The target is a type III secretion apparatus protein from Enterobacterales, possibly one domain of it: MNQKHDAAENQTEDMDVVFDELCQALMEGASYKDIYGIPQSTMDGLYAYAYEFYEQGKLKEAETFFRFLSIYDFYNTDYVMGLAAVYQLTKRYEKAVELYSLAFVLAKDDYRPLFHAGQCNLMLKKSSAALHCFESTFNGSDDLELKQKSSVYLTALKKNLTESEPAEG

The starting design is a 63-residue minibinder: MSRKVSEEQRERLLEVLRPRLGGLLSDEEAEAIADLFIEYFEQAEDDLEEIERRFGIDFGRRR

In silico complex, binder last:
Amino acid sequence: MNQKHDAAENQTEDMDVVFDELCQALMEGASYKDIYGIPQSTMDGLYAYAYEFYEQGKLKEAETFFRFLSIYDFYNTDYVMGLAAVYQLTKRYEKAVELYSLAFVLAKDDYRPLFHAGQCNLMLKKSSAALHCFESTFNGSDDLELKQKSSVYLTALKKNLTESEPAEG
Amino acid sequence: MSRKVSEEQRERLLEVLRPRLGGLLSDEEAEAIADLFIEYFEQAEDDLEEIERRFGIDFGRRR
């Protein structure tokens, strides 16, 4: 069906205008969902679909939903965490680290993103970055299980560095 | 949707993101996040259309 455009032509589909509106909204602490009036119940429903796809291993579909959620609510760490997890599972570790870093800054009191960034940095062979991630998680987190997991990685990393130093000789 | 974000728009995004992210990110981290955001923004209309078509969700944006 070829319907006519909205009568309010002062708002356009021009991507330059949409991008500038998004930047202005982000500056003011808002996001696309606020601009478009998307109910939180709708966002929650989309998140449930994304998570179900993720659990089913339908990672392409999960990526699409988490990517959409992340752009429409930039400040929601669960959406960014979900997208980062998809990148980690599909071995796109550099993108995963970037998104986990964002999630950590946004959440502030949640060290799960930093722990996962550490895992991704190990896969990237960036041992110093991984060590920093696990040390920061161990020292900063109130989550005892996360601290214990981080300690396991720290012990392994420090042992490998010590053993590698004699063996490299 | 293949409209590319300009370098000027990218710089504006960086100016917006740095203060909102608490200034804790290195310049490289901020640039990487901005580039991912731009990539996702350039995909957003296609993602929205796919979600609307596939799952019958109406966001009320299309006309």
């Amino acid at each position: 069906m070829n319907q006519k455009h909205d009568a309010a032509e002062n708002q356009t589909e021009d991507m330059d205008v949409v991008f500038d509106e998004l930047c202005q909204a982000l500056m003011e602490g808002a996001s696309y969902k606020d601009i478009y009036g998307i109910p939180q119940s709708t966002m929650d429903g989309l998140y449930a679909y994304a998570y179900e796809f993720y659990e089913q291993g339908k990672l392409k579909e999960a990526e699409t939903f988490f990517r959409f959620l992340s752009i429409y609510d930039f400040y929601n760490t669960d959406y960014v965490m979900g997208l980062a997890a998809v990148y980690q599972l599909t071995k796109r570790y550099e993108k995963a680290v970037e998104l986990y870093s964002l999630a950590f800054v946004l959440a502030k009191d949640d060290y799960r993103p930093l722990f996962h960034a550490g895992q991704c940095n190990l896969m990237l062979k960036k041992s110093s970055a991984a060590l920093h991630c696990f040390e920061s998680t161990f020292n900063g987190s109130d989550d005892l299980e996360l601290k214990q997991k981080s300690s396991v990685y720290l012990t392994a990393l420090k042992k490998n560095l010590t053993e590698s130093e004699p063996a490299e000789g | 949707m293949s409209r590319k974000v300009s370098e000027e728009q990218r710089e504006r995004l960086l100016e917006v993101l740095r203060p909102r992210l608490g200034g804790l990110l290195s310049d490289e981290e901020a640039e990487a996040i901005a580039d991912l955001f731009i990539e996702y923004f350039e995909q957003a209309e296609d993602d929205l259309e796919e979600i609307e078509r596939r799952f019958g969700i109406d966001f009320g944006r299309r006309r």

The site is mostly helical. The binder's first helix lies along target F19, C23 and L26, while its second runs from target L102 past I71 and F68 to F65. Charged target residues, including D16, R67 and K95, sit among these nonpolar surfaces.

All structures and outcomes here are computed, with each mutation's effect judged from a modelled complex and never measured. Each design is compared with the parent sequence, the best one so far. Mutations always refer to the binder.

What does A44L do in the middle of the second helix?

Result: It is predicted to strengthen binding greatly. Alanine only grazes target I71, whereas leucine reaches target F68 and Y72, probably filling nonpolar space that a methyl group leaves empty. A44L enters the parent sequence.

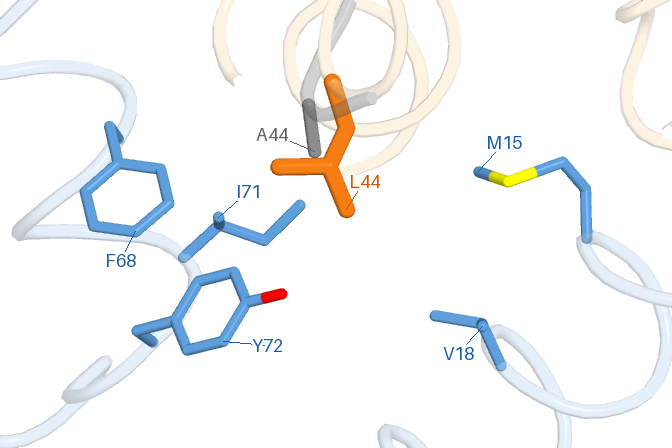
A44L near target F68, I71 and Y72, with the old side chain gray, the new one orange and target residues blue. Here and below, any dashes link polar atoms that lie close in one sampled model; the text counts only contacts that most of the models share.

How does L17F/L44R/F59S fare?

Result: This design is less likely to bind, by the model. Binder F17 still meets target F74, but arginine at 44 gives up target F68 and Y72, and serine at 59 leaves target Y36, I38 and F68. Either polar replacement could be costly, though neither is tested alone.

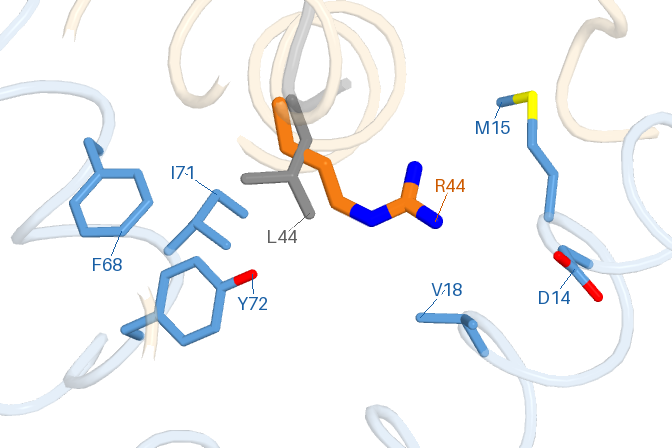
L44R among target V18, F68, I71 and Y72.

What happens with L13S/F41N/F59D?

Result: Predicted binding is far weaker, and the model cannot place the binder reliably. In the parent sequence, binder L13 touches target C23, binder F41 sits among target M15, V18, F19, L22 and I71, and binder F59 covers target Y36, I38 and F68. Making all three polar plausibly removes too much hydrophobic surface.

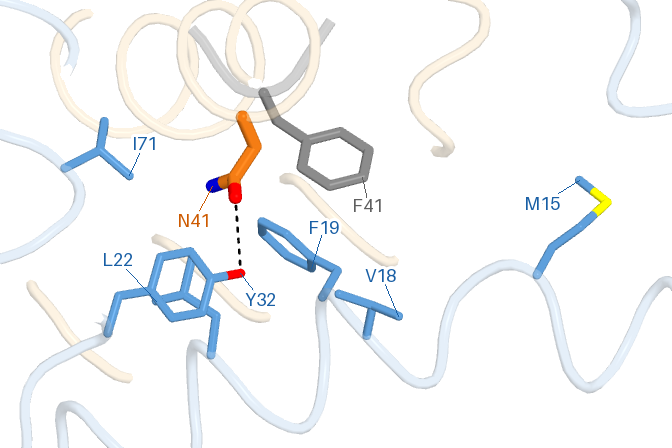
F41N with target M15, V18, F19, L22 and I71.

What is the effect of E39I/L44F/R63D?

Result: The combination is predicted to weaken binding. Isoleucine at 39 loses the salt bridge to target K95. Phenylalanine at 44 keeps target F68 and Y72 and adds I71, while position 63 has no stable contact either way. The lost charge pair is a plausible cause, but it is not isolated.

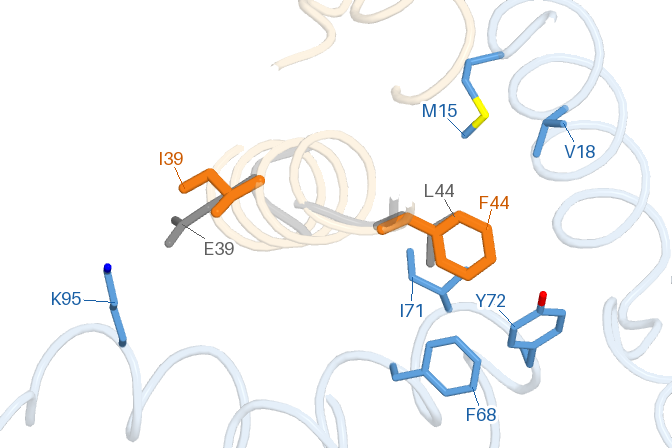
L44F and E39I with target F68, I71, Y72 and K95.

Does R54N matter, late in the second helix?

Result: Predicted binding is essentially unchanged. Arginine only brushes target F53 and E61, and asparagine makes no lasting contact, so there seems to be little to lose. The parent sequence keeps R54.

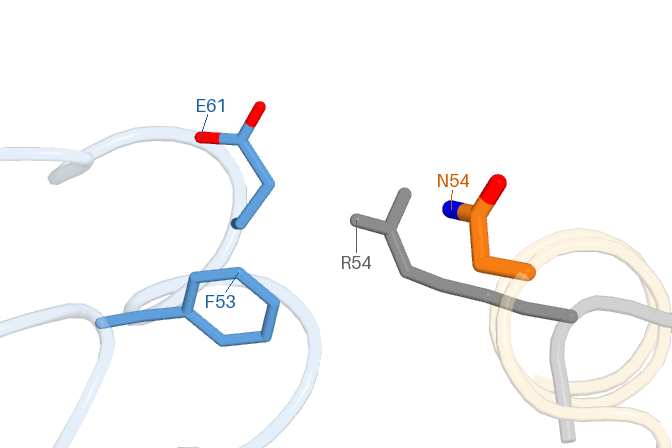
R54N near target F53 and E61.

What about L17I in the first helix?

Result: The model makes this design less likely to bind. Both isomers touch target F74, so the direct contact does not explain it. Isoleucine branches closer to the backbone and may shift the fit; binder R61 also loses its hold on target Y36.

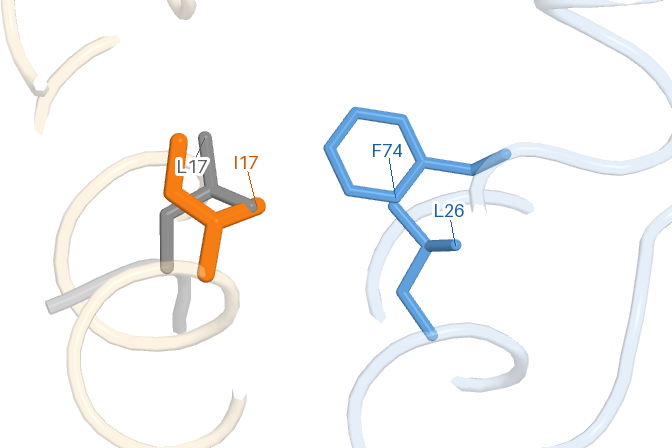
L17I beside target L26 and F74.

How does the second helix respond to I51S?

Result: A large drop in binding is predicted. Isoleucine lies against target F65 and F68, while serine retains only F68. A small hydroxyl side chain is probably a poor filler between these aromatic rings.

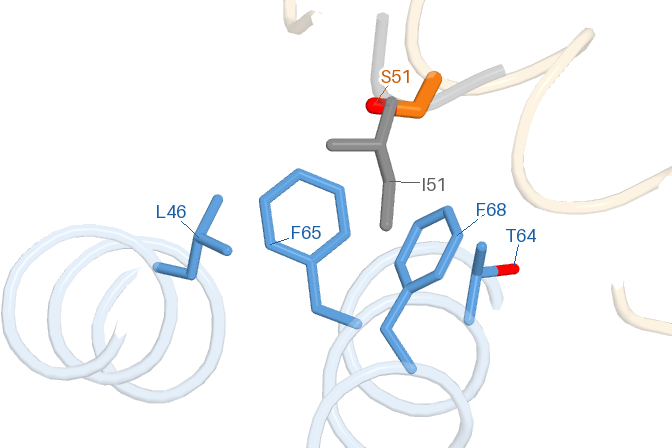
I51S with target T64, F65 and F68.

What does Q9L do in the first helix?

Result: It is predicted to weaken binding. Glutamine both touches target F19 and hydrogen-bonds to target D16. Leucine keeps the nonpolar contact but cannot form that bond, which may account for the decline.

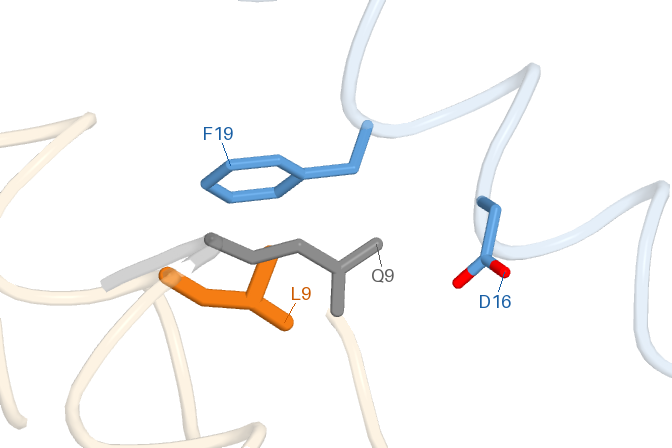
Q9L beside target D16 and F19.

What follows from D47Q in the second helix?

Result: This design is much less likely to bind, by the model. Both side chains touch target T64, but only aspartate forms a salt bridge with target R67. The negative charge appears important here.

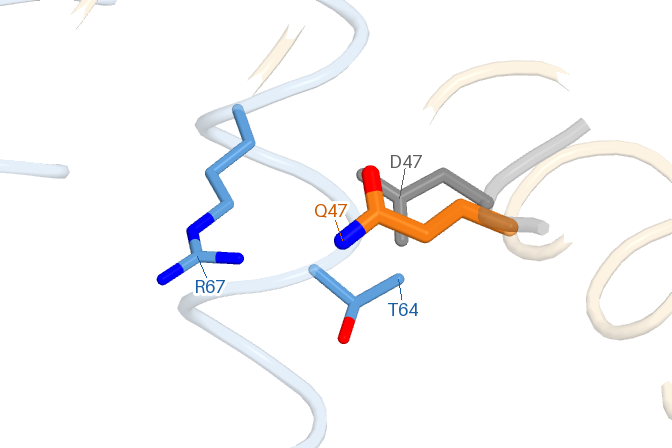
D47Q beside target T64 and R67.

How does L44Y compare?

Result: The prediction stays about level. Tyrosine keeps target F68 and Y72, adds M15 and I71, and hydrogen-bonds to Y72. Elsewhere, binder Y40 loses its hydrogen bond to target Y87, perhaps offsetting the gains. There seems to be room for a ring, but the parent sequence retains leucine.

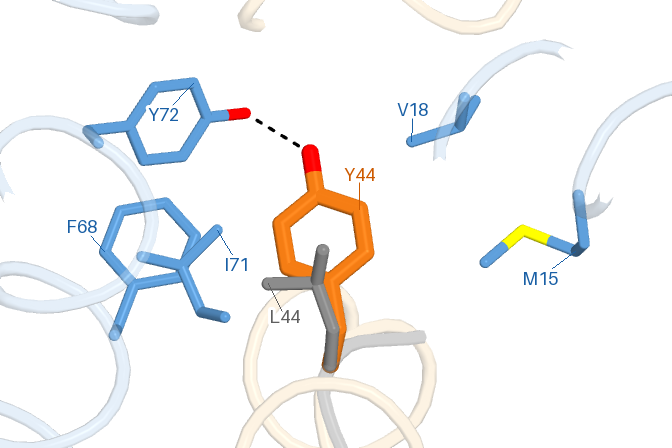
L44Y among target M15, F68, I71 and Y72.

What does F41A change in the second helix?

Result: Binding is predicted to weaken. Phenylalanine spans target M15, V18, F19, L22 and I71, whereas alanine only skims M15 and I71. Neighboring binder F37 loses contacts too, suggesting that the ring supports the surrounding fit.

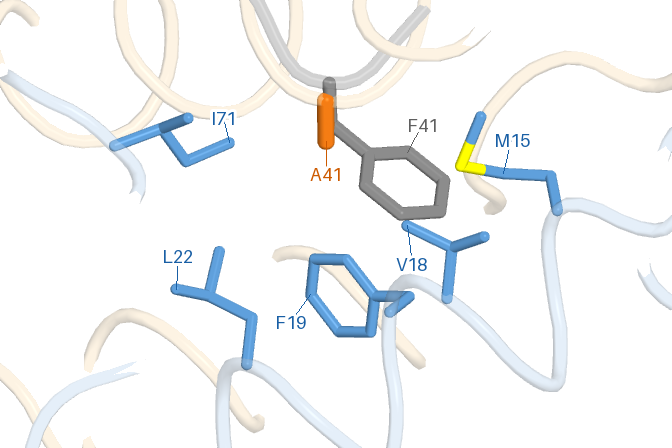
F41A with target M15, V18, F19, L22 and I71.

And L36N, earlier in that helix?

Result: The design is about as likely to bind as its parent, by the model. Leucine rests against target K95, E98 and L99, while asparagine hydrogen-bonds to E98. This partly charged patch seems to accept either chemistry, and L36 stays.

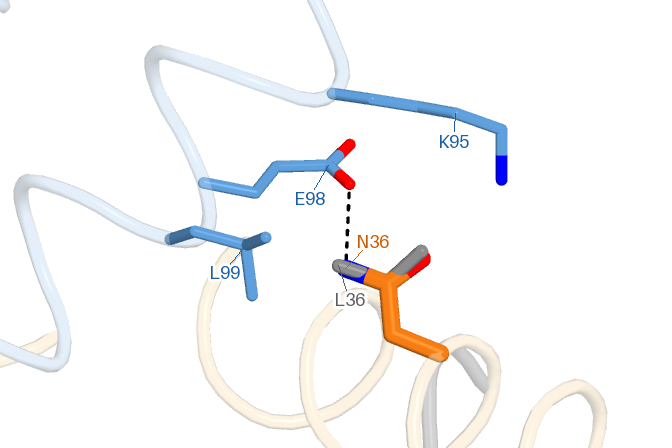
L36N near target K95, E98 and L99.

What comes of F37A/F59L/R62Y?

Result: Together they are predicted to strengthen binding. In the binder's tail, arginine at 62 hardly reaches target Y36, whereas tyrosine lies along target Y36, G37, I38 and P39 and makes a backbone hydrogen bond with target Y72. Leucine at 59 keeps only target F68, and alanine at 37 gives up most of the ring's contact with target L22, L26, I71 and F74. The new tail contacts may outweigh these losses, but no mutation can be credited alone. All three join A44L in the parent sequence.

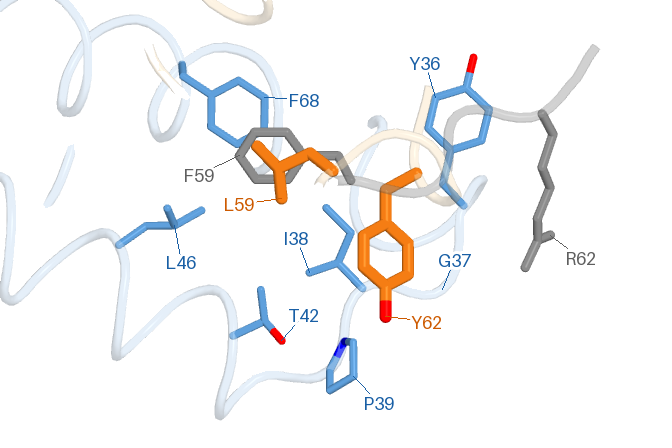
R62Y and F59L with target Y36, G37, I38, P39 and F68, the old binder laid onto the new pose.

How does V16I/L17I/L25I affect the first helix and following loop?

Result: Much weaker binding is predicted. Binder I16 keeps valine's contacts with target C23, L26 and M27, but binder I17 loses target F74, and binder I25 leaves target S101 and only grazes V105. L17I was unfavorable alone in the earlier parent, so it probably contributes.

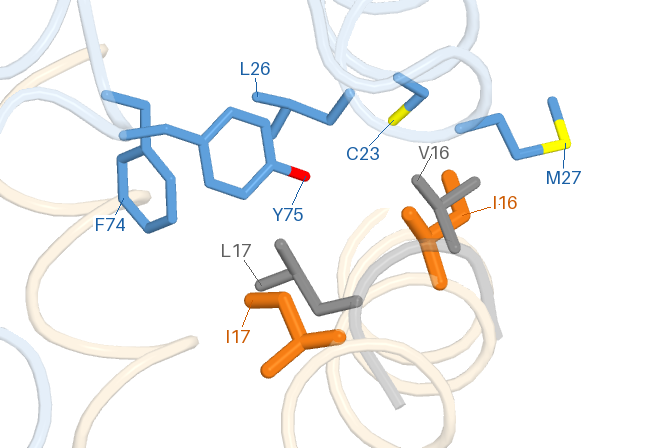
V16I and L17I with target C23, L26, M27 and F74.

What does R20I do at the end of the first helix?

Result: It makes no appreciable difference to predicted binding. Arginine hydrogen-bonds to the backbone of target M27 and touches target Y75, while isoleucine meets target L26 instead. The exchange appears even, and R20 remains.

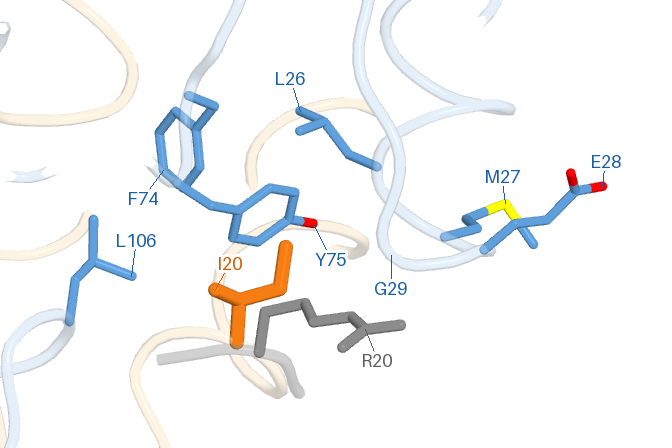
R20I near target L26, M27 and Y75.

What happens with Q9K?

Result: The design becomes far less likely to bind, by the model. Lysine keeps target F19 and turns the hydrogen bond with target D16 into a salt bridge, so its own contacts do not explain the drop. Binder V5 loses target F19, as it does with Q9L, hinting that glutamine helps position the binder's N-terminal stretch.

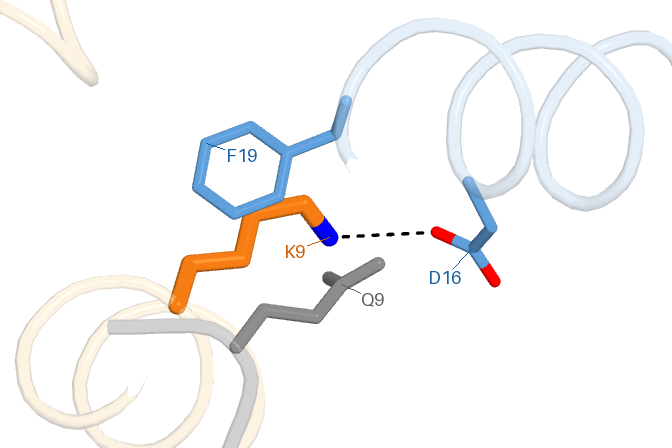
Q9K beside target D16 and F19.

Does A32R make a difference early in the second helix?

Result: Predicted binding holds steady. Arginine keeps alanine's contact with target E98 and adds a salt bridge, whose benefit may be cancelled by the cost of shedding water and ordering a long side chain. The parent sequence keeps A32.

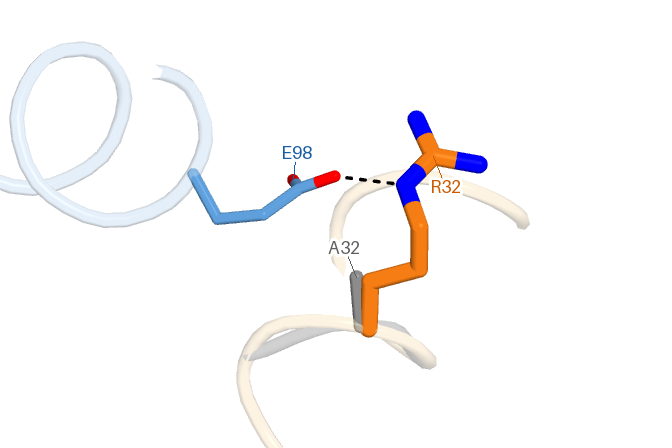
A32R beside target E98.

How does Q9K/E29T/F55Y turn out?

Result: It is predicted to weaken binding sharply. Lysine again pairs with target D16, and binder V5 again loses target F19. Position 29 only brushes target S101 either way, while tyrosine at 55 keeps target F53 and F65 and trades E61 for Y49. Q9K alone causes a large decline, so the other mutations need not be responsible.

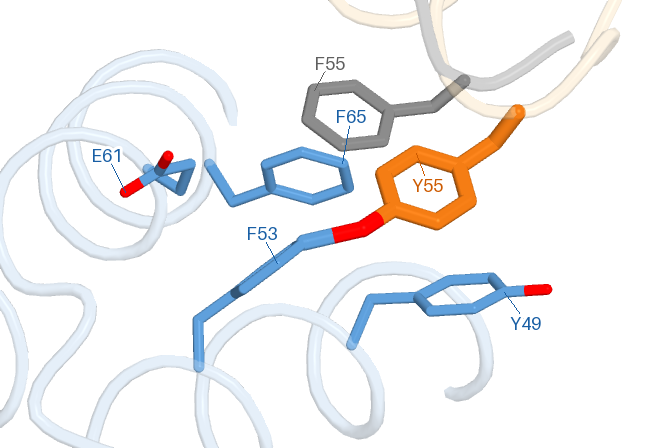
F55Y with target Y49, F53, E61 and F65.

The best design overall carries F37A/A44L/F59L/R62Y. It has a confidently modelled interface and is predicted to bind far more strongly than the start: MSRKVSEEQRERLLEVLRPRLGGLLSDEEAEAIADLAIEYFEQLEDDLEEIERRFGIDLGRYR

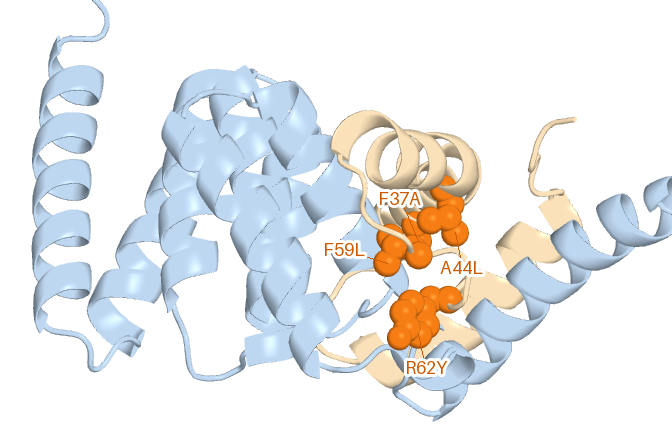
The final complex, with the target pale blue, the binder pale orange and side chains that differ from the start as orange spheres.

What does this target want from a binder?

The predictions favor substantial hydrophobic side chains along the second helix: phenylalanine at 41 against target V18 and F19, leucine or tyrosine at 44 against target F68 and Y72, and isoleucine at 51 against target F65 and F68. Leucine is preferred to isoleucine at 17, beside target F74. Tyrosine at 62 extends the interface to target Y36 through P39, though its support comes only alongside F37A and F59L.

The polar partners they favor are aspartate at 47 for target R67 and glutamine at 9 for target D16, with glutamate at 39 for target K95 less certain. Binder positions 20, 32, 36 and 54 tolerate the substitutions tried.

The predictions argue against shrinking 41 or 51, neutralizing 47, placing leucine or lysine at 9, or making several hydrophobic contact residues polar at once. A new salt bridge is no guarantee of stronger predicted binding.